Q: One leucine on the target's surface lies against both the first and third helices of the binder. What are the proteins involved?

A: The target is a DUF4376 domain-containing protein from Burkholderiales, possibly just one domain of it, and the binder is a three-helix minibinder of 67 residues. The structures, and every verdict on whether binding rises, falls or holds, are computed rather than measured.

Q: Here is the target sequence: MYRLTEAGDAVVRLADGARIPLPPTEREGFRYQRWLDEGNAPGLAPVPTREQAIAAAWDSIKAERDRRTLQGGYQAGGKWFHSDTFSRTQQIGLLLLGANVPPGTQWKTMDGSFITMTQTMAGQIFSAAAASDIAIFTVAETHRAAMVASEDPAAYDFTSGWPVVFGEEA

And the starting binder: QETLEERVRRIYRGLSPEEQRVLRSTLRAYAREHGDVSGFDFDDDDDDDEEELIEFLTQIVRKLLRQ

Predicted complex (target, then binder):
Amino acid sequence: MYRLTEAGDAVVRLADGARIPLPPTEREGFRYQRWLDEGNAPGLAPVPTREQAIAAAWDSIKAERDRRTLQGGYQAGGKWFHSDTFSRTQQIGLLLLGANVPPGTQWKTMDGSFITMTQTMAGQIFSAAAASDIAIFTVAETHRAAMVASEDPAAYDFTSGWPVVFGEEA
Amino acid sequence: QETLEERVRRIYRGLSPEEQRVLRSTLRAYAREHGDVSGFDFDDDDDDDEEELIEFLTQIVRKLLRQ
Repeated sequence: MYRLTEAGDAVVRLADGARIPLPPTEREGFRYQRWLDEGNAPGLAPVPTREQAIAAAWDSIKAERDRRTLQGGYQAGGKWFHSDTFSRTQQIGLLLLGANVPPGTQWKTMDGSFITMTQTMAGQIFSAAAASDIAIFTVAETHRAAMVASEDPAAYDFTSGWPVVFGEEA
Repeated sequence: QETLEERVRRIYRGLSPEEQRVLRSTLRAYAREHGDVSGFDFDDDDDDDEEELIEFLTQIVRKLLRQ
């Protein structure tokens, strides 16, 4: 008549799908407790299908990919550059200014130092950002393929193989 | 003499296909975080969206030049 949820924090009444929190509440919980007292036990929580486990694991891999891409910074010319969307958009603006980048334009790097931005530097920084993104996305797709091929996608370990990020890994 | 839009188009088209993809992805992420492109949206359909992208990029550069 009842089945446990996956988290174990409720039971679902199979007749109508009603969710009954654990420990039981006075109203619907009283009926569930009486059912237990009669010697019954709820069914086990459903096991995720392989397809559901793959989808969840891929979501986790994508979250790590996105964290590294948008928070991890990237290197160019021995300096680390902020990789958040605002910083990236401003950097694209400098790329597109081309020869119109004002002389003496200063750009703050992740270690707090400044560089003088030039047309050449803007191009080099954007190329490095793109190469870093491509490398990170390539690692994510490699993990996805290995996870899909593994015996247990839910247990797949995707923590290694990524390009280093600023300040968190060497 | 090259207009601003012509310069933006030339620089964009001089990027590799992979660099163009990174640029588009960056702007898409920015727009999602900030809502800056209300009424105009970047999809994954590169062929249909290039002129719209060039117009948007040109507006970004105009904003920077006004500062």

Where do they meet?

A: That leucine is the target's Leu96, in a hydrophobic stretch running from Ile92 to Leu97. The binder's second helix lies across target Thr85 to Ile92 and Phe126 to Ile134.

Q: The first step is T26V/Y30H, in the second helix. Binder Thr26 rests on target Arg88 and Ile92, and Tyr30 on target Thr85, Phe86 and Thr89. Weaker or stronger?

A: Weaker, by prediction. Val26 keeps the same partners, while His30 hydrogen-bonds to Thr85 but no longer reaches Phe86 or Thr89. The smaller ring probably covers too little surface, though the two substitutions cannot be separated.

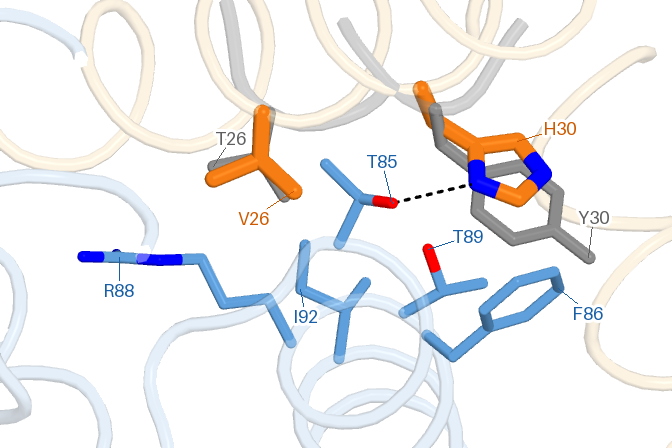
T26V/Y30H near target Thr85, Phe86, Arg88, Thr89 and Ile92, with old side chains gray, new ones orange and target residues blue. Here and below, any dashes link polar atoms that lie close in one sampled model; the text goes by what most predictions agree on, which may be fewer bonds.

Q: In the same helix, Glu19 lies against target Phe126 and hydrogen-bonds to target Ser127. Would one expect E19L to bind less well than the starting design?

A: Yes, far weaker binding is expected, and no reliable bound arrangement emerges. Glutamate can lay its methylenes against a ring while presenting a polar tip. Leucine has no such tip, which may explain the loss.

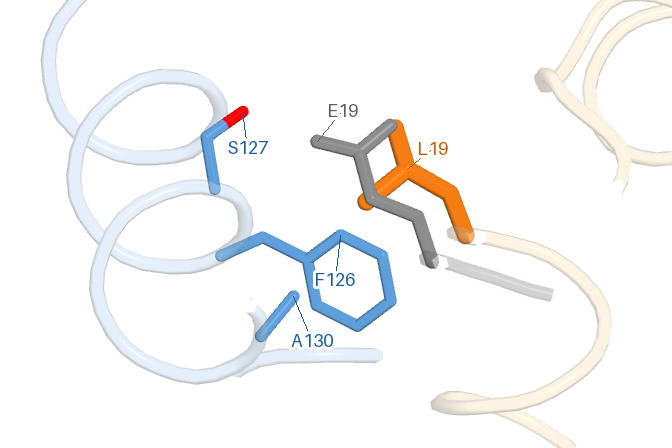
E19L beside target Phe126, Ser127 and Ala130.

Q: Ser25, also in the second helix, has no consistent partner on the target. Does S25R retain less affinity?

A: No, it is predicted to hold more. Arg25 forms a salt bridge with target Asp133 and leans on target Phe137. Its length and positive charge apparently reach a patch that serine cannot. S25R is carried forward.

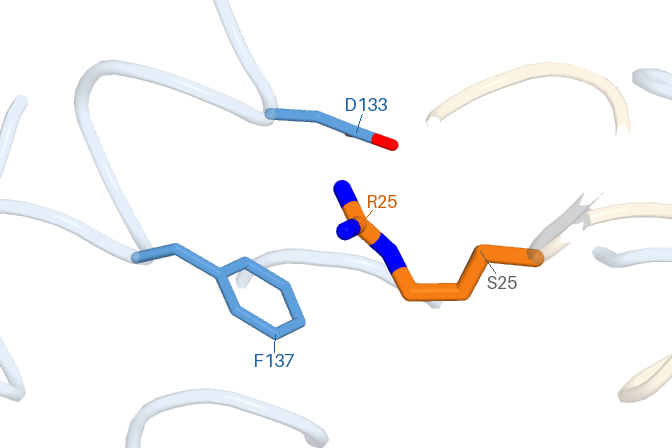
S25R with target Asp133 and Phe137.

Q: Val8, in the first helix, sits against target Leu96. Does V8F improve on the best design so far?

A: No, predicted affinity drops sharply. Phe8 still meets Leu96, but binder Arg7 loses its hydrogen bonds to target Asn100 and the Leu97 backbone, and Tyr30 leaves target Phe86. Binder Leu27 and Leu64 pick up target Ile92 and Thr89, respectively. The bulky ring seems to disturb the fit well beyond its own position.

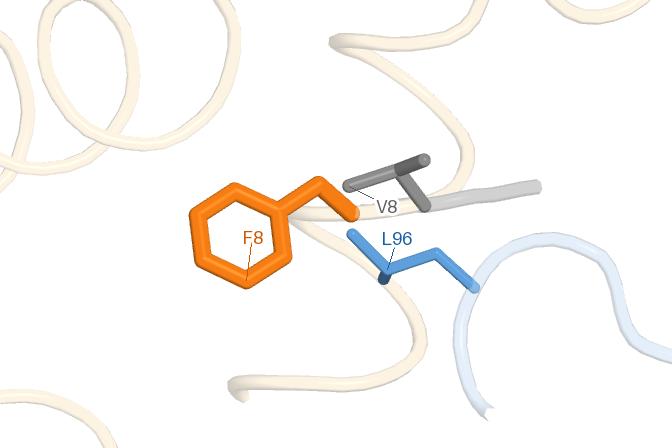
V8F next to target Leu96.

Q: One turn along, Ile11 nestles against target Leu95 and Leu96. Should I worry about I11L?

A: Yes, binding is predicted to worsen greatly, and the complex cannot be modelled with confidence. The two side chains are isomers, so the likely issue is shape: isoleucine branches closer to the backbone, which may suit this spot.

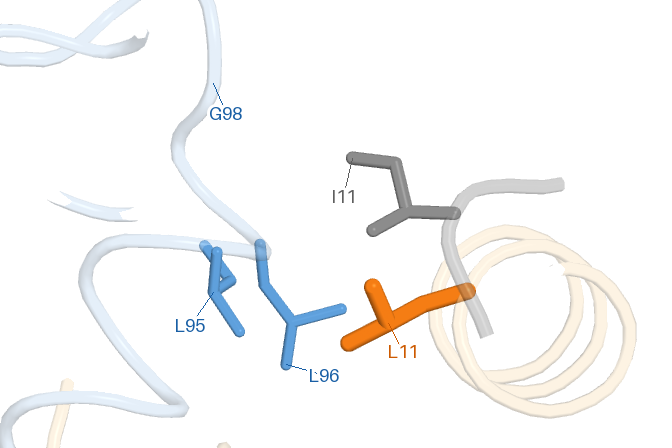
I11L near target Leu95, Leu96 and Gly98.

Q: Arg25 pairs with target Asp133 and touches Phe137, while Ala29, a turn later, grazes target Thr85. How does R25F/A29G stack up against the best design so far?

A: Far behind it in predicted binding, with no dependable placement on the target. Phenylalanine cannot form the salt bridge, and glycine tends to destabilize helices. Either or both could be responsible.

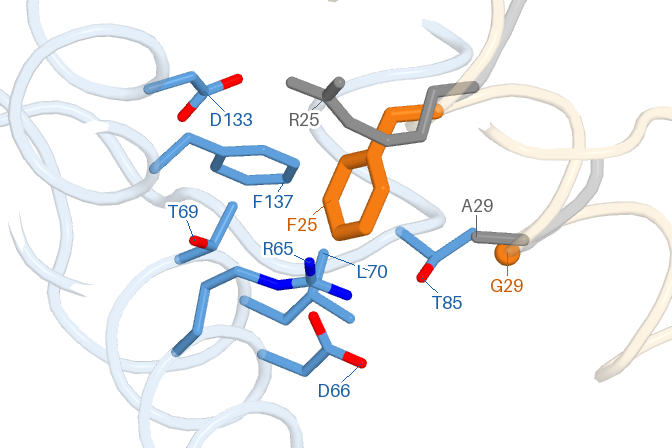
R25F/A29G with target residues including Thr85, Asp133 and Phe137.

Q: Arg7, in the first helix, hydrogen-bonds to target Asn100 and the Leu97 backbone. Val61, in the third, contacts target Leu96 and Leu97. Is the binder with R7Q/V61A weaker or stronger?

A: Stronger, in the prediction. Gln7 keeps both hydrogen bonds and adds one to the Leu96 backbone. Ala61 only brushes the two leucines, but binder Leu64 gains target Leu94 and Leu97. The amide may suit the exposed backbone at the end of the target's helix, and alanine may let the third helix settle closer. Neither can be credited alone, and both are carried forward.

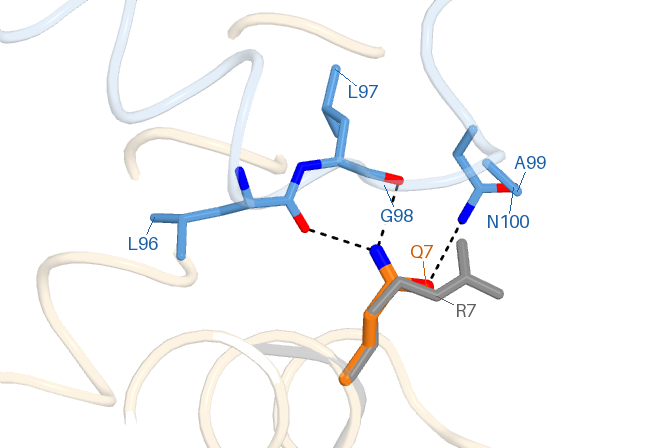
R7Q beside target Leu96, Leu97, Gly98, Ala99 and Asn100.

Q: In the third helix, Ile60 rests on target Thr89, and Ala61 skims target Leu96 and Leu97. Would one expect I60K/A61M to bind less well than the best design so far?

A: Yes, weaker binding is predicted. Lys60 finds no stable partner. Met61 reaches target Gly93, Leu96 and Leu97, but binder Val8 loses Leu96, Leu64 loses Gly93 and Val22 loses target Ile134. Methionine may crowd its neighbors, though the lost isoleucine contact could matter as much.

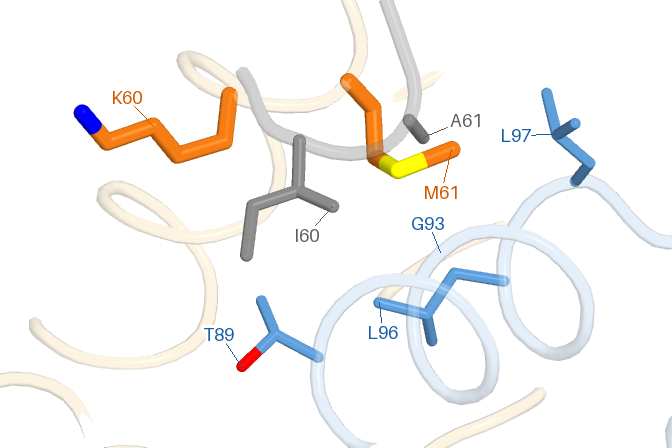
I60K/A61M near target Thr89, Gly93, Leu96 and Leu97.

Q: Arg21, in the second helix, makes no lasting contact with the target. Does R21K give up any affinity?

A: No, it is predicted to retain about the same. Lys21 also stays clear of the target and keeps the positive charge, so little changes. Arg21 remains.

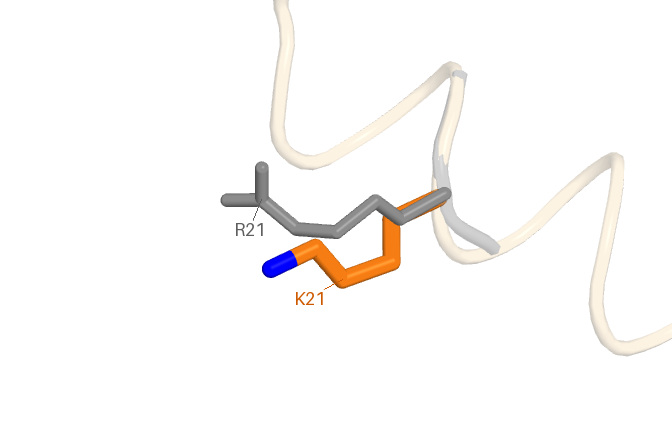
R21K, with no target residue close enough to be drawn.

Q: Gln7 hydrogen-bonds to target Asn100 and the backbone of Leu96 and Leu97, and Glu19 lies on target Phe126. Does Q7D/E19M improve affinity?

A: No, computed affinity falls steeply. Asp7 keeps only the bond to Asn100, plausibly because it is shorter and cannot donate hydrogen bonds to backbone carbonyls. Met19 touches target Phe126 and Ser127, while binder Ile11 loses target Leu95 and Val22 loses Ile134. Each substitution's share is unclear.

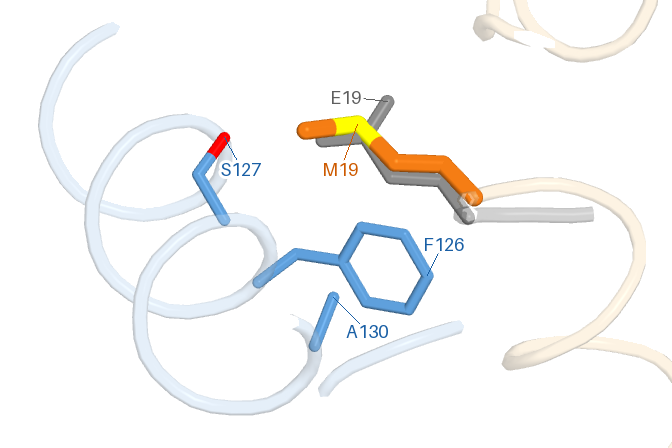
E19M beside target Phe126, Ser127 and Ala130.

Q: Leu27, in the second helix, only just reaches target Thr89. Is L27M a cause for concern?

A: No, the prediction leaves binding about where it is. Met27 settles against target Thr89 and Ile92, but binder Val22 loses target Ile134 and Tyr30 loses Phe86. Gains and losses may cancel, and Leu27 stays.

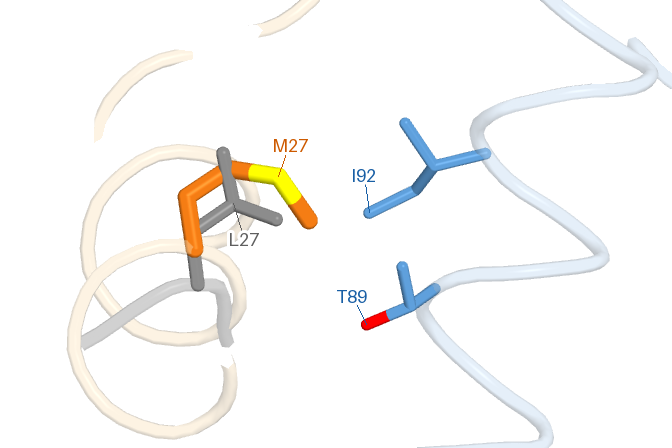
L27M with target Thr89 and Ile92.

Q: Leu4, near the start of the first helix, has no regular target partner. How does L4M compare with the best design so far?

A: Roughly level in predicted binding. Met4 grazes target Leu97 and Asn100, probably too lightly to matter, and it is not kept.

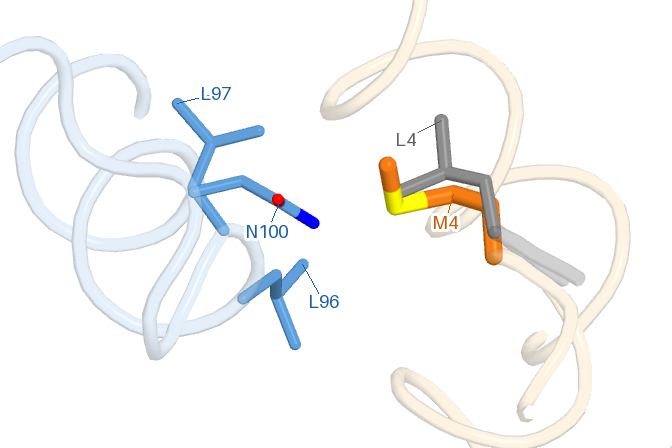
L4M near target Leu96, Leu97 and Asn100.

Q: Glu19 sits on target Phe126, and Ala61 lightly touches target Leu96 and Leu97. Weaker or stronger with E19D/A61I?

A: Predicted to be much weaker, with no trustworthy bound model. Aspartate keeps the charge but has less chain to lay against the ring, and isoleucine adds bulk where room may be scarce. Either explanation remains possible.

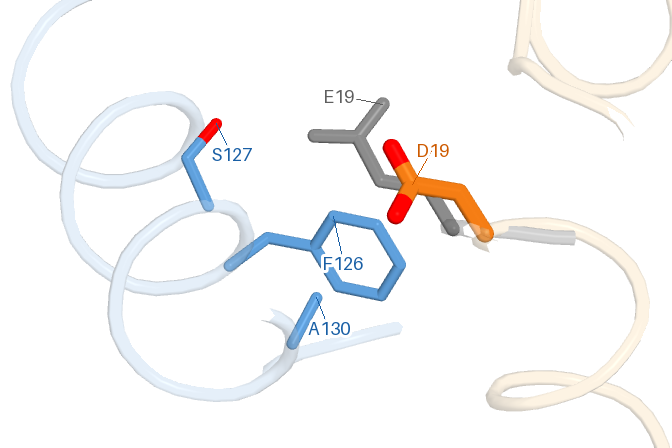
E19D beside target Phe126, Ser127 and Ala130.

Q: Leu23, in the second helix, touches both Ile92 and Phe126 of the target. Would one expect L23F to bind less well?

A: Yes, much weaker binding is expected. Phe23 keeps both partners, but the binder shifts. Its Glu19, Val22 and Leu27 pick up target Ala130, Phe126 and Ile92, respectively, while Val8 leaves target Leu96, Val22 leaves Ile134 and Gln7 loses its bond to the Leu97 backbone. The ring appears too large to fit without displacing the binder.

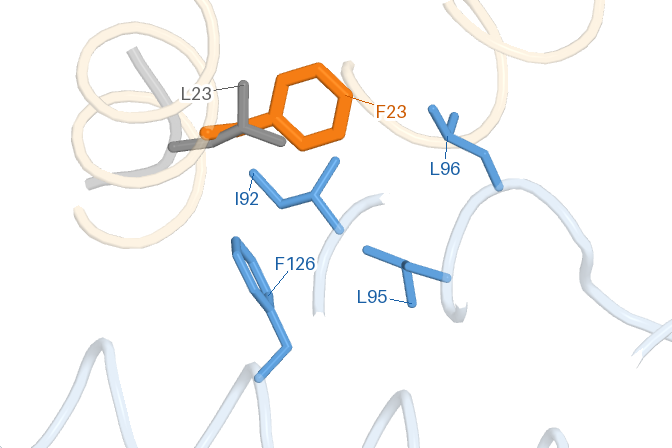
L23F among target Ile92, Leu95, Leu96 and Phe126.

Q: Gln7 bonds to target Asn100 and the Leu96 and Leu97 backbone, and Leu57, in the third helix, covers the Leu96 side chain. Does Q7K/L57K retain less affinity?

A: Yes, far less by prediction, and the binder's position becomes uncertain. Lys57 would put a charge against a hydrophobic surface, and Lys7 may not reproduce the amide's hydrogen bonds. Charge alone seems an unlikely explanation at position 7, where the starting design binds in the model with arginine.

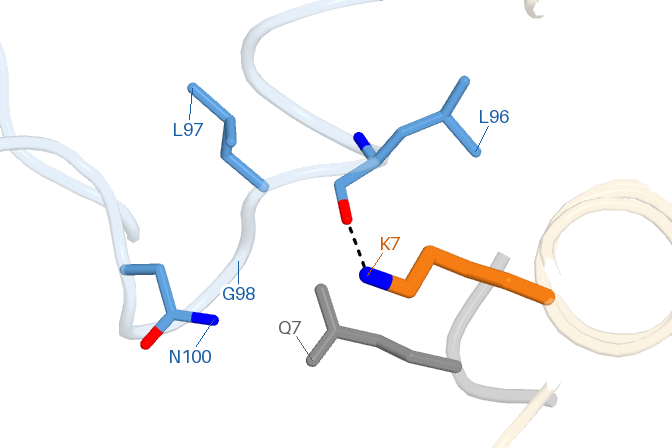
Q7K near target Leu96, Leu97, Gly98 and Asn100.

Q: Glu19 contacts target Phe126, and Thr26 contacts target Arg88 and Ile92. Does E19W/T26Q raise affinity?

A: No, predicted affinity drops. Trp19 spreads over target Phe126, Ser127 and Ala130, while Gln26 keeps only Arg88. Binder Leu27 picks up Ile92, and Ile11 loses target Leu95. Wider coverage at position 19 does not rescue the pair, and the contacts do not settle which substitution costs more.

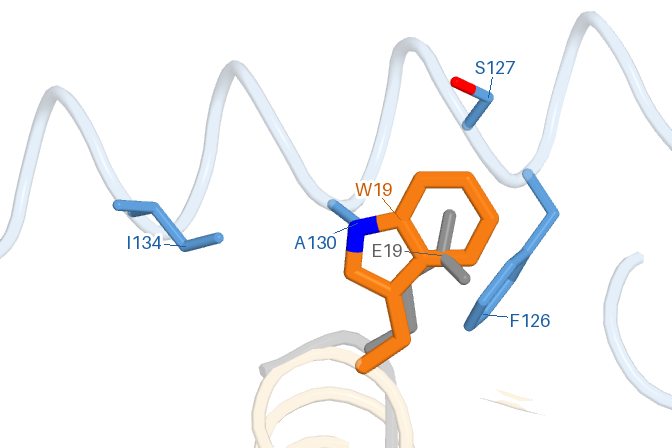
E19W with target Phe126, Ser127, Ala130 and Ile134.

Q: Phe42 lies in a binder loop and has no steady hold on the target. Should I worry about F42P?

A: No, predicted binding is about unchanged. Pro42 also stays off the target, and the loop presumably accommodates proline's rigid backbone. The substitution is not kept.

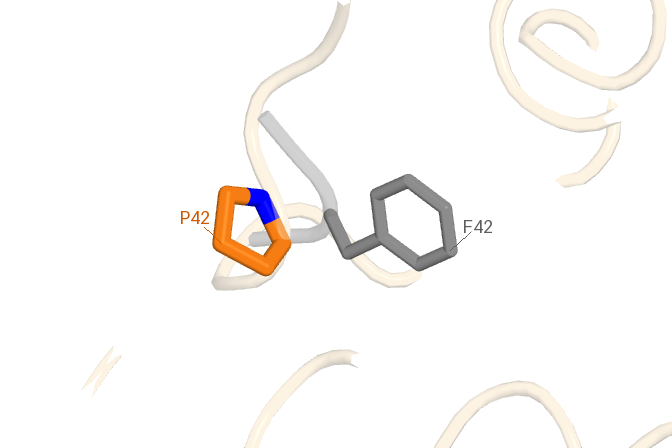
F42P, with no target residue near enough to be shown.

Q: Which design comes out best overall?

A: The one carrying R7Q/S25R/V61A. It is predicted to bind far better than the starting design, and its interface is modelled with confidence.

Its sequence is: QETLEEQVRRIYRGLSPEEQRVLRRTLRAYAREHGDVSGFDFDDDDDDDEEELIEFLTQIARKLLRQ

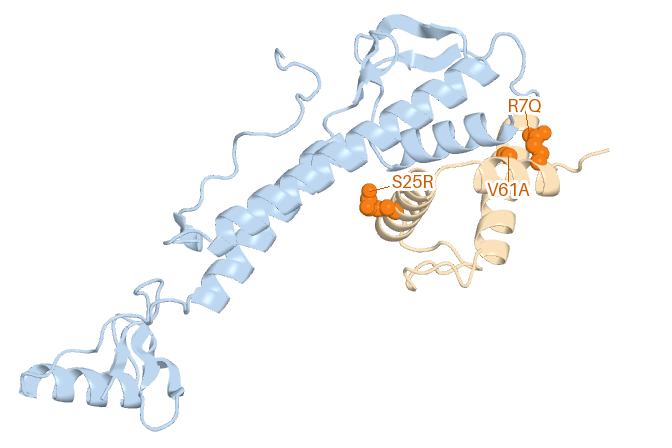
The whole final complex, with the target pale blue, the binder pale orange and side chains that differ from the start as orange spheres.

Q: What does this target want from a binder?

A: The predictions favor closely fitted aliphatic side chains on the target's hydrophobic stretch. Binder Val8, Ile11 and Leu57 surround target Leu96, Leu64 and Leu65 cover Leu97, and Leu23 spans Ile92 and Phe126. Binder Leu15, Glu18 and Val22 extend the contact over target Leu95, Phe126, Ala130 and Ile134. At the other end, binder Thr26, Tyr30, Glu33 and Ile60 cover the region from target Thr85 to Ile92.

Around this core, they favor arginine at binder position 25 for target Asp133 and Phe137, and glutamate at 19 beside Phe126. They also favor glutamine at 7, bonding to the target's backbone and Asn100, together with a small alanine at 61, though the evidence covers only the pair. Positions 4, 21, 27 and 42 tolerate the substitutions tried without a predicted gain.

They argue against phenylalanine at 8 or 23 and leucine at 11 or 19. More tentatively, since these come only in pairs, they disfavor the other replacements at 19, long or bulky side chains at 61, aspartate or lysine at 7, and lysine at 57 or 60. Added contacts are no advantage in these models when they cost the fit elsewhere.